Q: The target is the F-box protein PP2-A14, from fabids: MSLMCRFHEIIYVKQTWWFEAKGELEFEFPPGKYSLLFRLQLGKTSVRFGRRGCNIDQVHGWNIKPVRFQLSTSNGQCALSECYLHELGNWVYYHVGDFVIDDSISNASMKIKFSMMQIDCTHTKGGLSLDSVLICPSES

The starting binder is: QNDLLIIMKFSNKTLDDDDIDDDNTEIDDGGKITVTIPAILFIYYNGKLATAKKSFIVILRKKKQ

Predicted structure:
């Protein structure tokens, strides 16, 4: 094991005036309704004396203005939401939006674009961890 | 029955608008810092796992002028 990417790594945002995180993926989804979520923690994961914990000392700025979440699909579906991040020290799934694949489009690739942003440059924000983005069926 | 689960996971990255020293970083004329983060999709479907390499983009900006 040398310079390869490690799967269980975390994006940690120490401090910034402008934060935008975005990605995309393309997949032939089976028919159904799907949810997309960011997994976030207000705090930095730490290990002390062999125990995992969360350092919240540098968490700031996420409760002043809301974070905007956005989802779009290549067939024109779109979701926008806003949320204040305020739960400290725990990993939380933040729902970005839902999209629907019906039988008429299930045989084609669907491009999903997603983002979260806090771009009010009136204050800094920081101390946020992001470890994954999840797509799963909305309801069974 | 639909059991599809897609998880995008990232490489470790510490981001600070004042101190970024990574090969995957571009700074434009307006002080906008674009960081390309390597990511992997884990696709679980019908009891099988597939993976795909992806990029995830984080954009930061230095102090308001």
């Amino acid at each position: 094991m040398s310079l390869m990417c490690r799967f269980h790594e975390i994006i940690y945002v120490k401090q910034t005036w402008w934060f935008e995180a975005k990605g995309e993926l393309e997949f032939e989804f089976p028919p159904g309704k799907y949810s997309l979520l960011f997994r976030l923690q207000l705090g930095k994961t730490s290990v002390r004396f062999g125990r995992r914990g969360c350092n919240i000392d540098q968490v700031h700025g996420w409760n002043i203005k809301p974070v905007r979440f956005q989802l779009s699909t290549s067939n024109g579906q779109c979701a926008l939401s806003e949320c204040y991040l305020h739960e400290l020290g725990n990993w939380v799934y933040y729902h970005v939006g839902d999209f629907v694949i019906d039988d008429s489009i299930s045989n084609a690739s669907m491009k999903i674009k997603f983002s979260m942003m806090q771009i009010d440059c009136t204050h800094t924000k920081g101390g946020l961890s992001l470890d994954s983005v999840l797509i799963c069926p909305s309801e069974s | 029955q639909n059991d599809l689960l897609i998880i995008m996971k990232f490489s470790n990255k510490t981001l600070d608008d004042d101190d970024i020293d990574d090969d995957n970083t571009e700074i434009d004329d307006g002080g906008k810092i674009t960081v390309t983060i390597p990511a992997i999709l884990f696709i679980y479907y019908n009891g099988k796992l597939a993976t795909a390499k992806k990029s995830f983009i984080v954009i930061l900006r230095k102090k308001k002028q």

All structures and binding effects here are computed estimates, untested by experiment.

What do the binder replacements I to Q at position 6 and N to S at position 12 do to binding?

A: Nothing notable is predicted, so the starting design remains the incumbent. Q6 loses packing against target F27 but keeps target F29 and the backbone hydrogen bond to target I135. S12 only grazes target E9, where N12 packs.

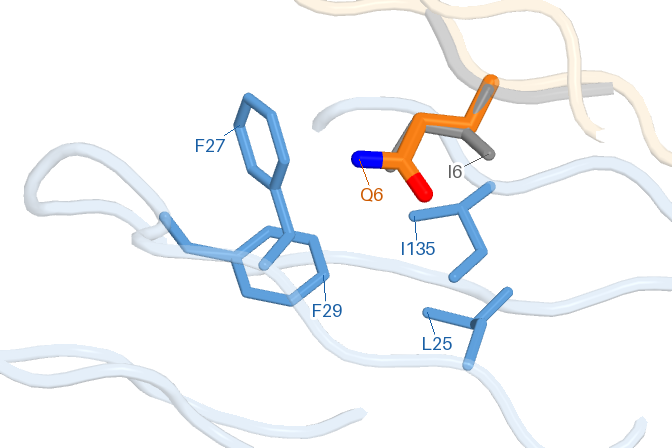
I to Q at position 6 appears near target F27, F29 and I135, with the old side chain gray, the new orange and the target blue. These views use one predicted model apiece and draw its polar contacts as dashes; the text follows the consensus of the predictions, so the two can differ.

Q: Do N to R at position 2, M to Q at 8, D to N at 17 and I to G at 59 help or harm?

A: They harm predicted binding. R2 loses the hydrogen bond to target Y34, Q8 leaves target F114, and G59 has no side chain to lay against target E20. N17 trades a hydrogen bond to target W17 for one to T16. Polar glutamine may suit the hydrophobic site poorly, but no replacement is isolated.

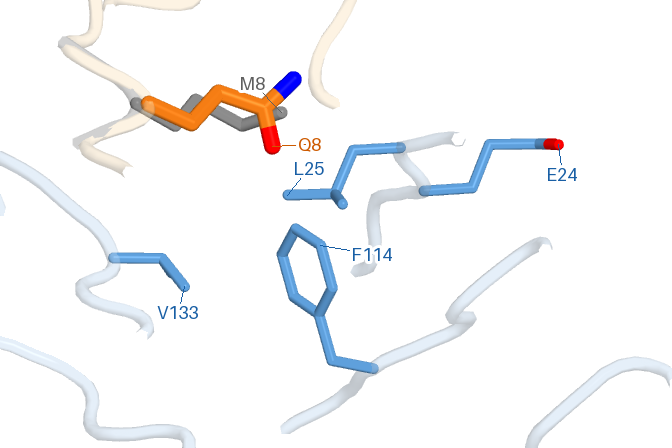
M to Q at position 8 is shown with target L25, F114 and V133.

Q: Do I to F at position 7 and K to F at 63 make a weaker binder?

A: No, predicted binding is about unchanged. F7 rests on target L134 as isoleucine does, suggesting room for either hydrophobic shape. F63 only brushes target W17 and binder D17 loses its contacts, without evident net cost.

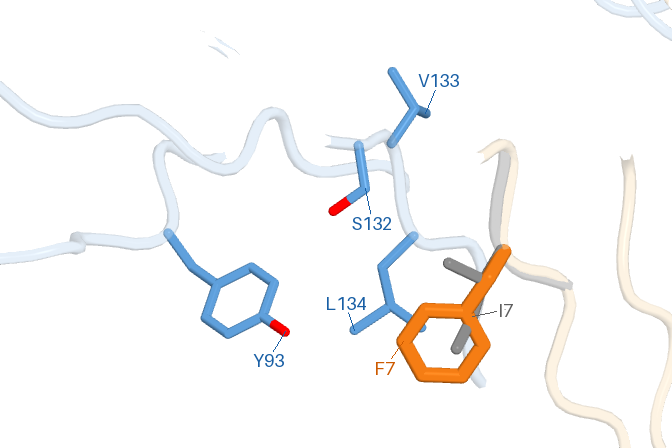
I to F at position 7 is shown beside target L134.

Q: Do K to R at positions 9 and 13, K to A at 62 and K to R at 64 improve complementarity?

A: No, modeled binding stays level. R9 preserves the salt bridge to target D131 but approaches the like-charged target R39. R13 keeps the backbone hydrogen bonds to target I10 and Y12, while positions 62 and 64 hardly engage.

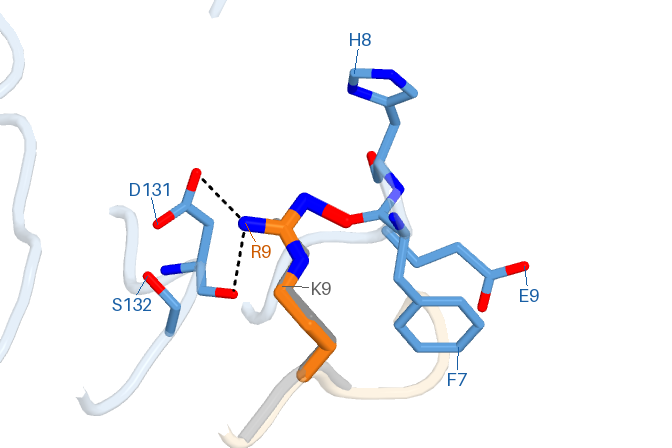
K to R at position 9 is shown with target E9 and D131.

Q: What happens with F to Q at position 10, S to N at 11, D to N at 18 and I to V at 59?

A: Predicted binding weakens. Binder F10 packs among target I11, L130, D131 and S132. Q10 keeps only the I11 packing and hydrogen-bonds to the backbone of target L130 and D131, possibly a poor exchange for a buried ring. The shorter V59 also loses packing on target E20, while positions 11 and 18 are peripheral.

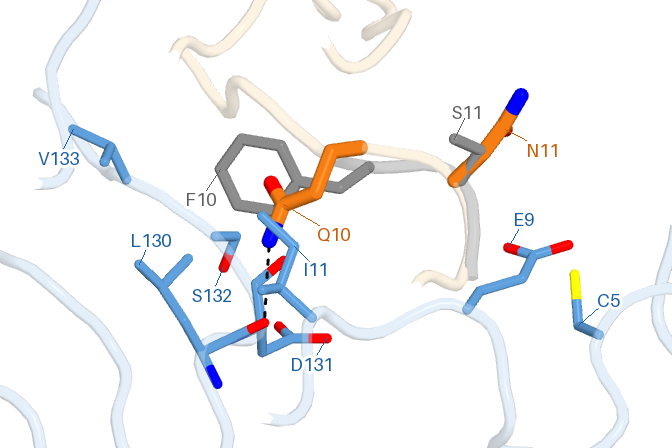
F to Q at position 10 and S to N at 11 are shown near target I11, L130 and D131.

Q: Tell me plainly whether L to E at position 4 and N to L at 12 help or harm.

A: They are predicted to harm. Binder L4 sits against target F27, F29 and Y34, whereas E4 packs only on target P137, and binder N2 loses Y34 too. An aromatic patch probably disfavors the charge, although L12 also gives up packing on target E9.

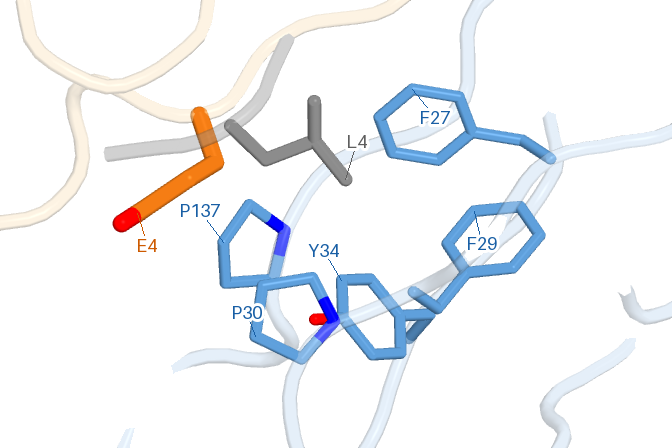
L to E at position 4 is shown with target F27, F29, Y34 and P137.

Q: Do I to Q at position 6, N to S at 12, K to R at 13 and F to Y at 42 weaken binding?

A: No, predicted binding is stronger, and this becomes the incumbent. Q6 and R13 keep their backbone pairing, S12 sits loosely, and binder M8 and K54 gain packing on target L25. Yet those gains also appear in the neutral first trial, and Y42 loses the contact with target F7, so the contacts leave the improvement unexplained.

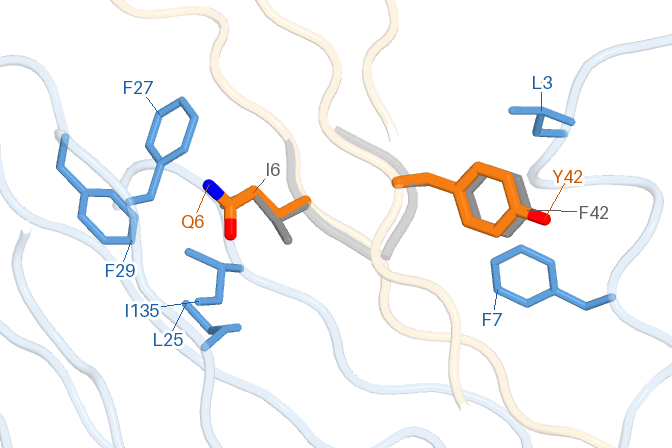
I to Q at position 6 and F to Y at 42 are shown with target F7, F27 and F29.

Q: Do K to Y at position 9 and K to S at 54 improve complementarity?

A: No, predicted binding worsens greatly. Y9 packs on target S132, where the incumbent's lysine only skims R6 and D131. S54 loses target L25, and binder L15 loses target V13. Removing positive charge near target D131 and E24 may matter, but these modest changes hardly explain so large a drop.

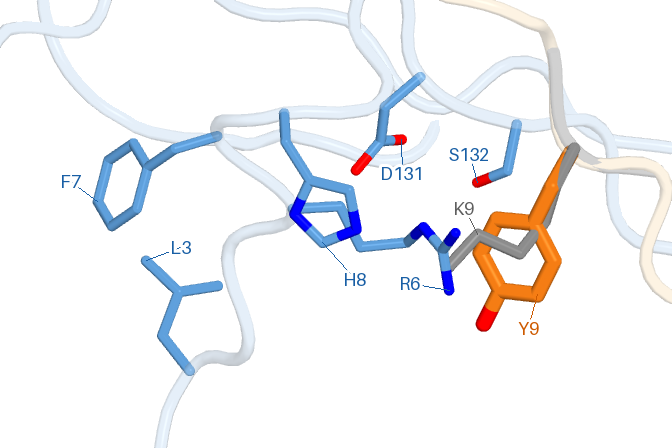
K to Y at position 9 is shown with target R6, D131 and S132.

Q: What do F to I at position 10, R to G at 13, D to G at 16 and V to N at 58 do?

A: They sharply weaken predicted binding, leaving no reliable placement to inspect. The binder gives up the F10 ring and the V58 side chain that covers target F19 and A21. Glycines could also loosen the stretch that pairs with target I10 and Y12.

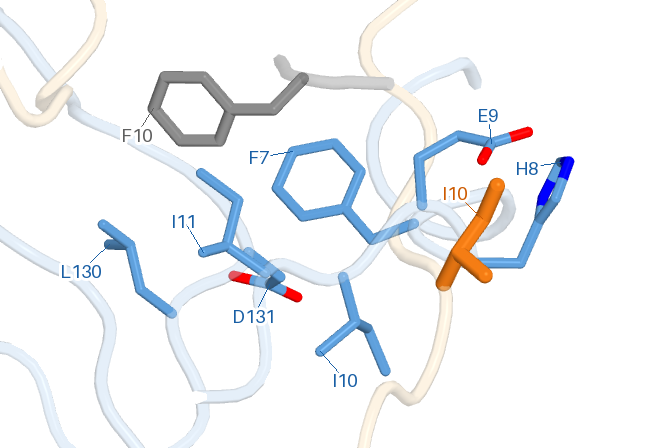
F to I at position 10 is overlaid on the earlier design's pose near target I11 and L130.

Q: Do D to M at position 19 and K to P at 64 help or harm?

A: They help predicted binding, giving a new incumbent. P64 packs on target W17 and C121, where lysine has no steady contact. Proline's rigid ring plausibly suits the tryptophan surface. Position 19 has no stable contact either way, though an indirect contribution remains possible.

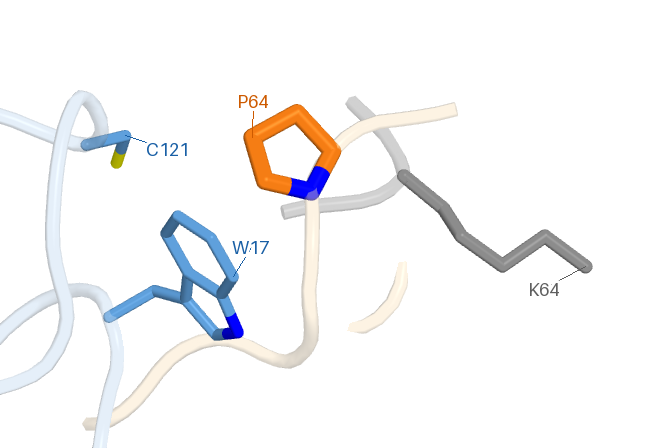
K to P at position 64 is shown with target W17 and C121.

Q: Do M to L at position 8 and Y to F at 44 make a weaker binder?

A: No, computed binding holds. L8 loses packing on target L25 and F114 but retains the backbone bond to target V133. F44 gains a hydrophobic contact with target M4, which may compensate.

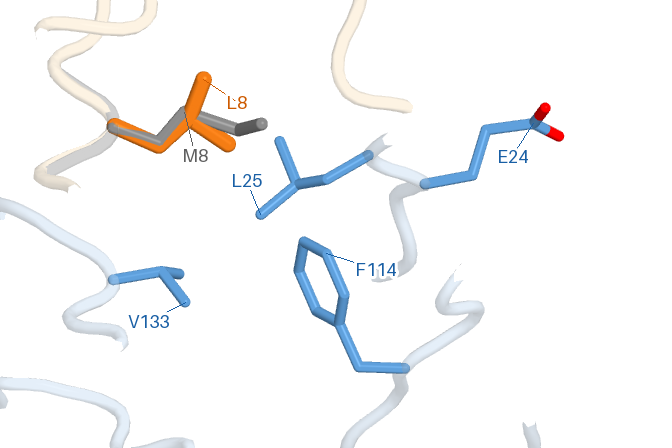
M to L at position 8 is shown with target L25 and F114.

Q: Does M to L at position 8 with S to G at 11 improve complementarity?

A: No, predicted binding is much the same. Here L8 reaches target L25, though still not F114, and G11, like serine, only grazes the target. Leucine seems tolerable even without F44.

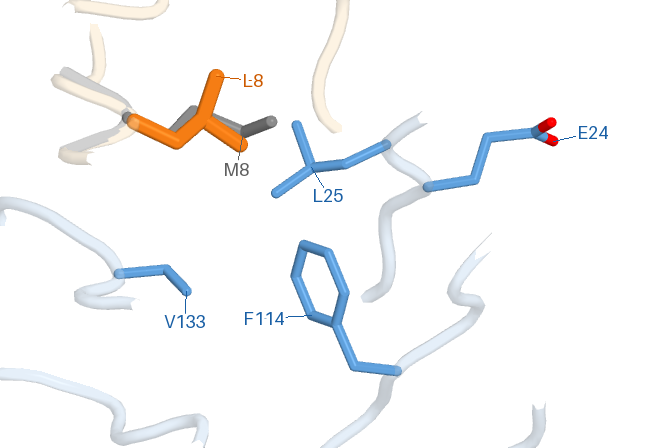
M to L at position 8 is shown with target L25, F114 and V133.

Q: What do S to G at position 11 and Y to R at 45 do?

A: Predicted binding holds steady. G11 again hardly touches the target. R45 packs on target P30 as tyrosine does, so an aromatic ring seems unnecessary there.

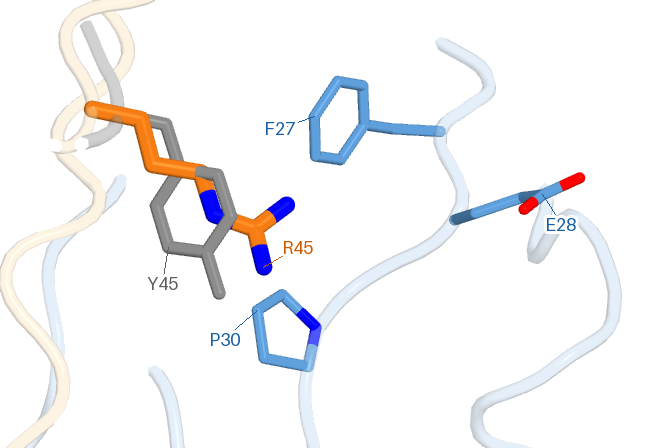
Y to R at position 45 is shown beside target P30.

Q: Do Q to V at position 6, R to L at 13, L to Y at 15 and I to E at 57 help or harm?

A: They harm modeled binding. V6 loses target F29, L13 loses the backbone bond to target I10, and Y15 no longer packs on target I11. E57 adds a salt bridge to target K22, apparently too little to offset those losses.

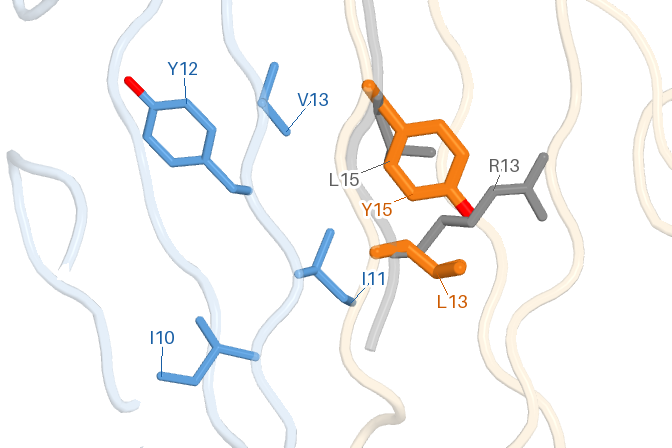
L to Y at position 15 and R to L at 13 are shown with target I10, I11 and Y12.

Q: Do N to Q at position 2, F to M at 10, R to K at 13 and R to N at 61 weaken binding?

A: Yes, predicted binding is far weaker, with no trustworthy pose. In the incumbent, N2 hydrogen-bonds to target Y34 and R61 packs on target W18. Losing binder F10 is again a suspect, but it never changes alone.

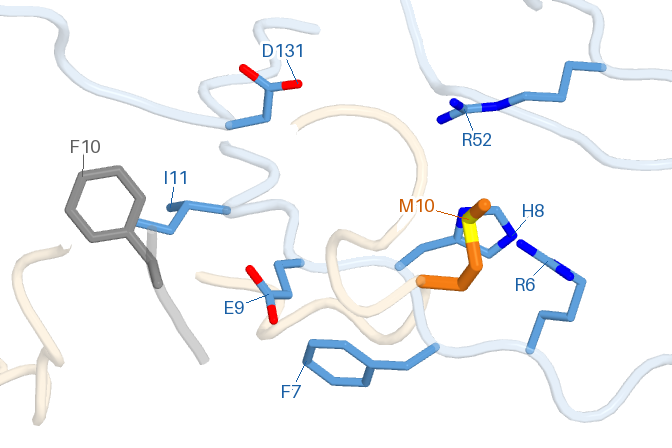
F to M at position 10 is overlaid on the earlier design's pose near target I11 and D131.

Q: Do S to Q at position 12 and L to N at 41 improve complementarity?

A: No, expected binding barely moves. Q12 loses serine's hydrogen bonds to the backbone of target H8 and I10, and N41 only brushes target L25, where leucine packs. These contacts appear dispensable.

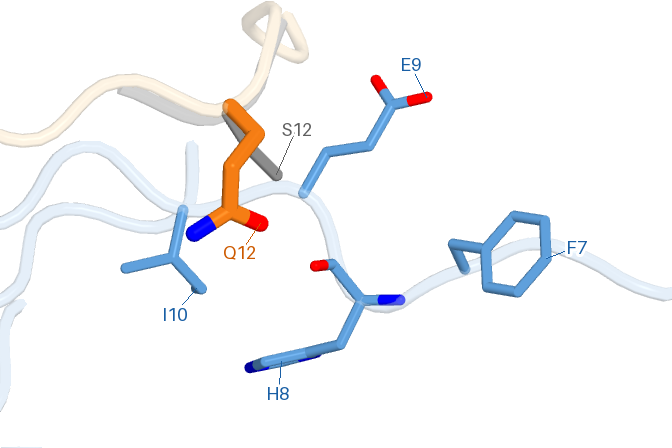
S to Q at position 12 is shown with target H8, E9 and I10.

Q: What do M to I at position 8, D to T at 16, I to V at 57 and R to K at 61 do?

A: Nothing notable is predicted. I8 keeps target L25 and F114 and adds packing on V133. T16 packs on target K14 and hydrogen-bonds to the backbone of Q15. V57 and K61, both conservative replacements, preserve their contacts.

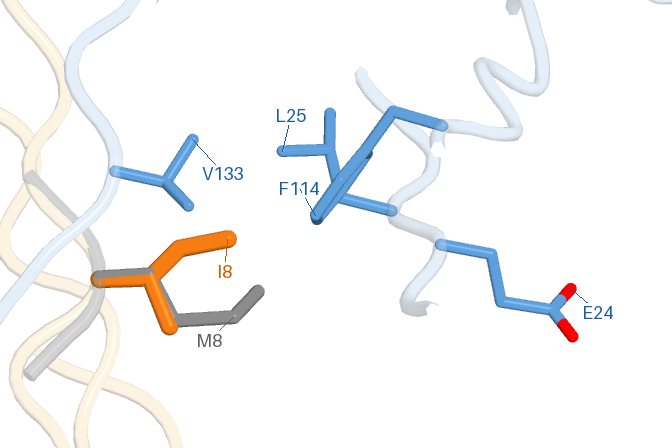
M to I at position 8 is shown with target L25, F114 and V133.

Q: Which design is best overall?

A: The incumbent from trial 10, carrying Q6, S12, R13, M19, Y42 and P64, is predicted to bind better than the start: QNDLLQIMKFSSRTLDDDMIDDDNTEIDDGGKITVTIPAILYIYYNGKLATAKKSFIVILRKKPQ

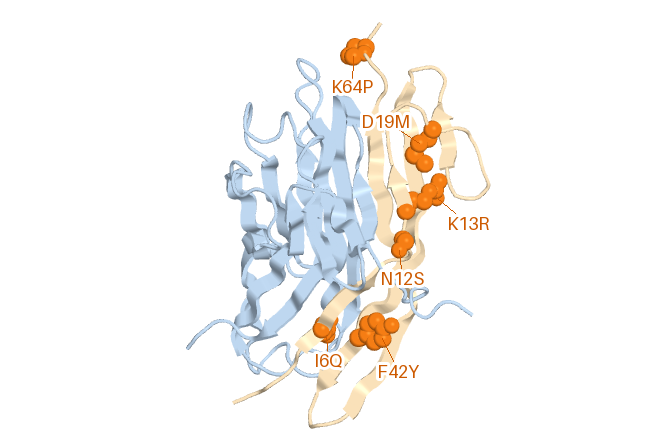
The final complex shows the target pale blue, the binder pale orange and the changed side chains as orange spheres.

Q: What does this target want from a binder?

A: The predictions favor backbone pairing with target strands through binder positions 6, 8, 13, 15, 57, 59 and 61, supported by hydrophobic packing. They favor leucine at 4 against target F27, F29 and Y34, methionine, leucine or isoleucine at 8, and phenylalanine at 10 beside target I11 and L130. Binder F56 packs on those residues too, though it is never varied. Leucine at 15, valine at 58, lysine or arginine at 9 near target D131, and proline at 64 against target W17 also fit the better designs.

Positions 7, 11, 41 and 45 look tolerant. The predictions discourage charge at 4, polar side chains at 8 or 58, replacing F10, shortening I59, and removing K9 and K54 together, with the caution that each comes from combined replacements.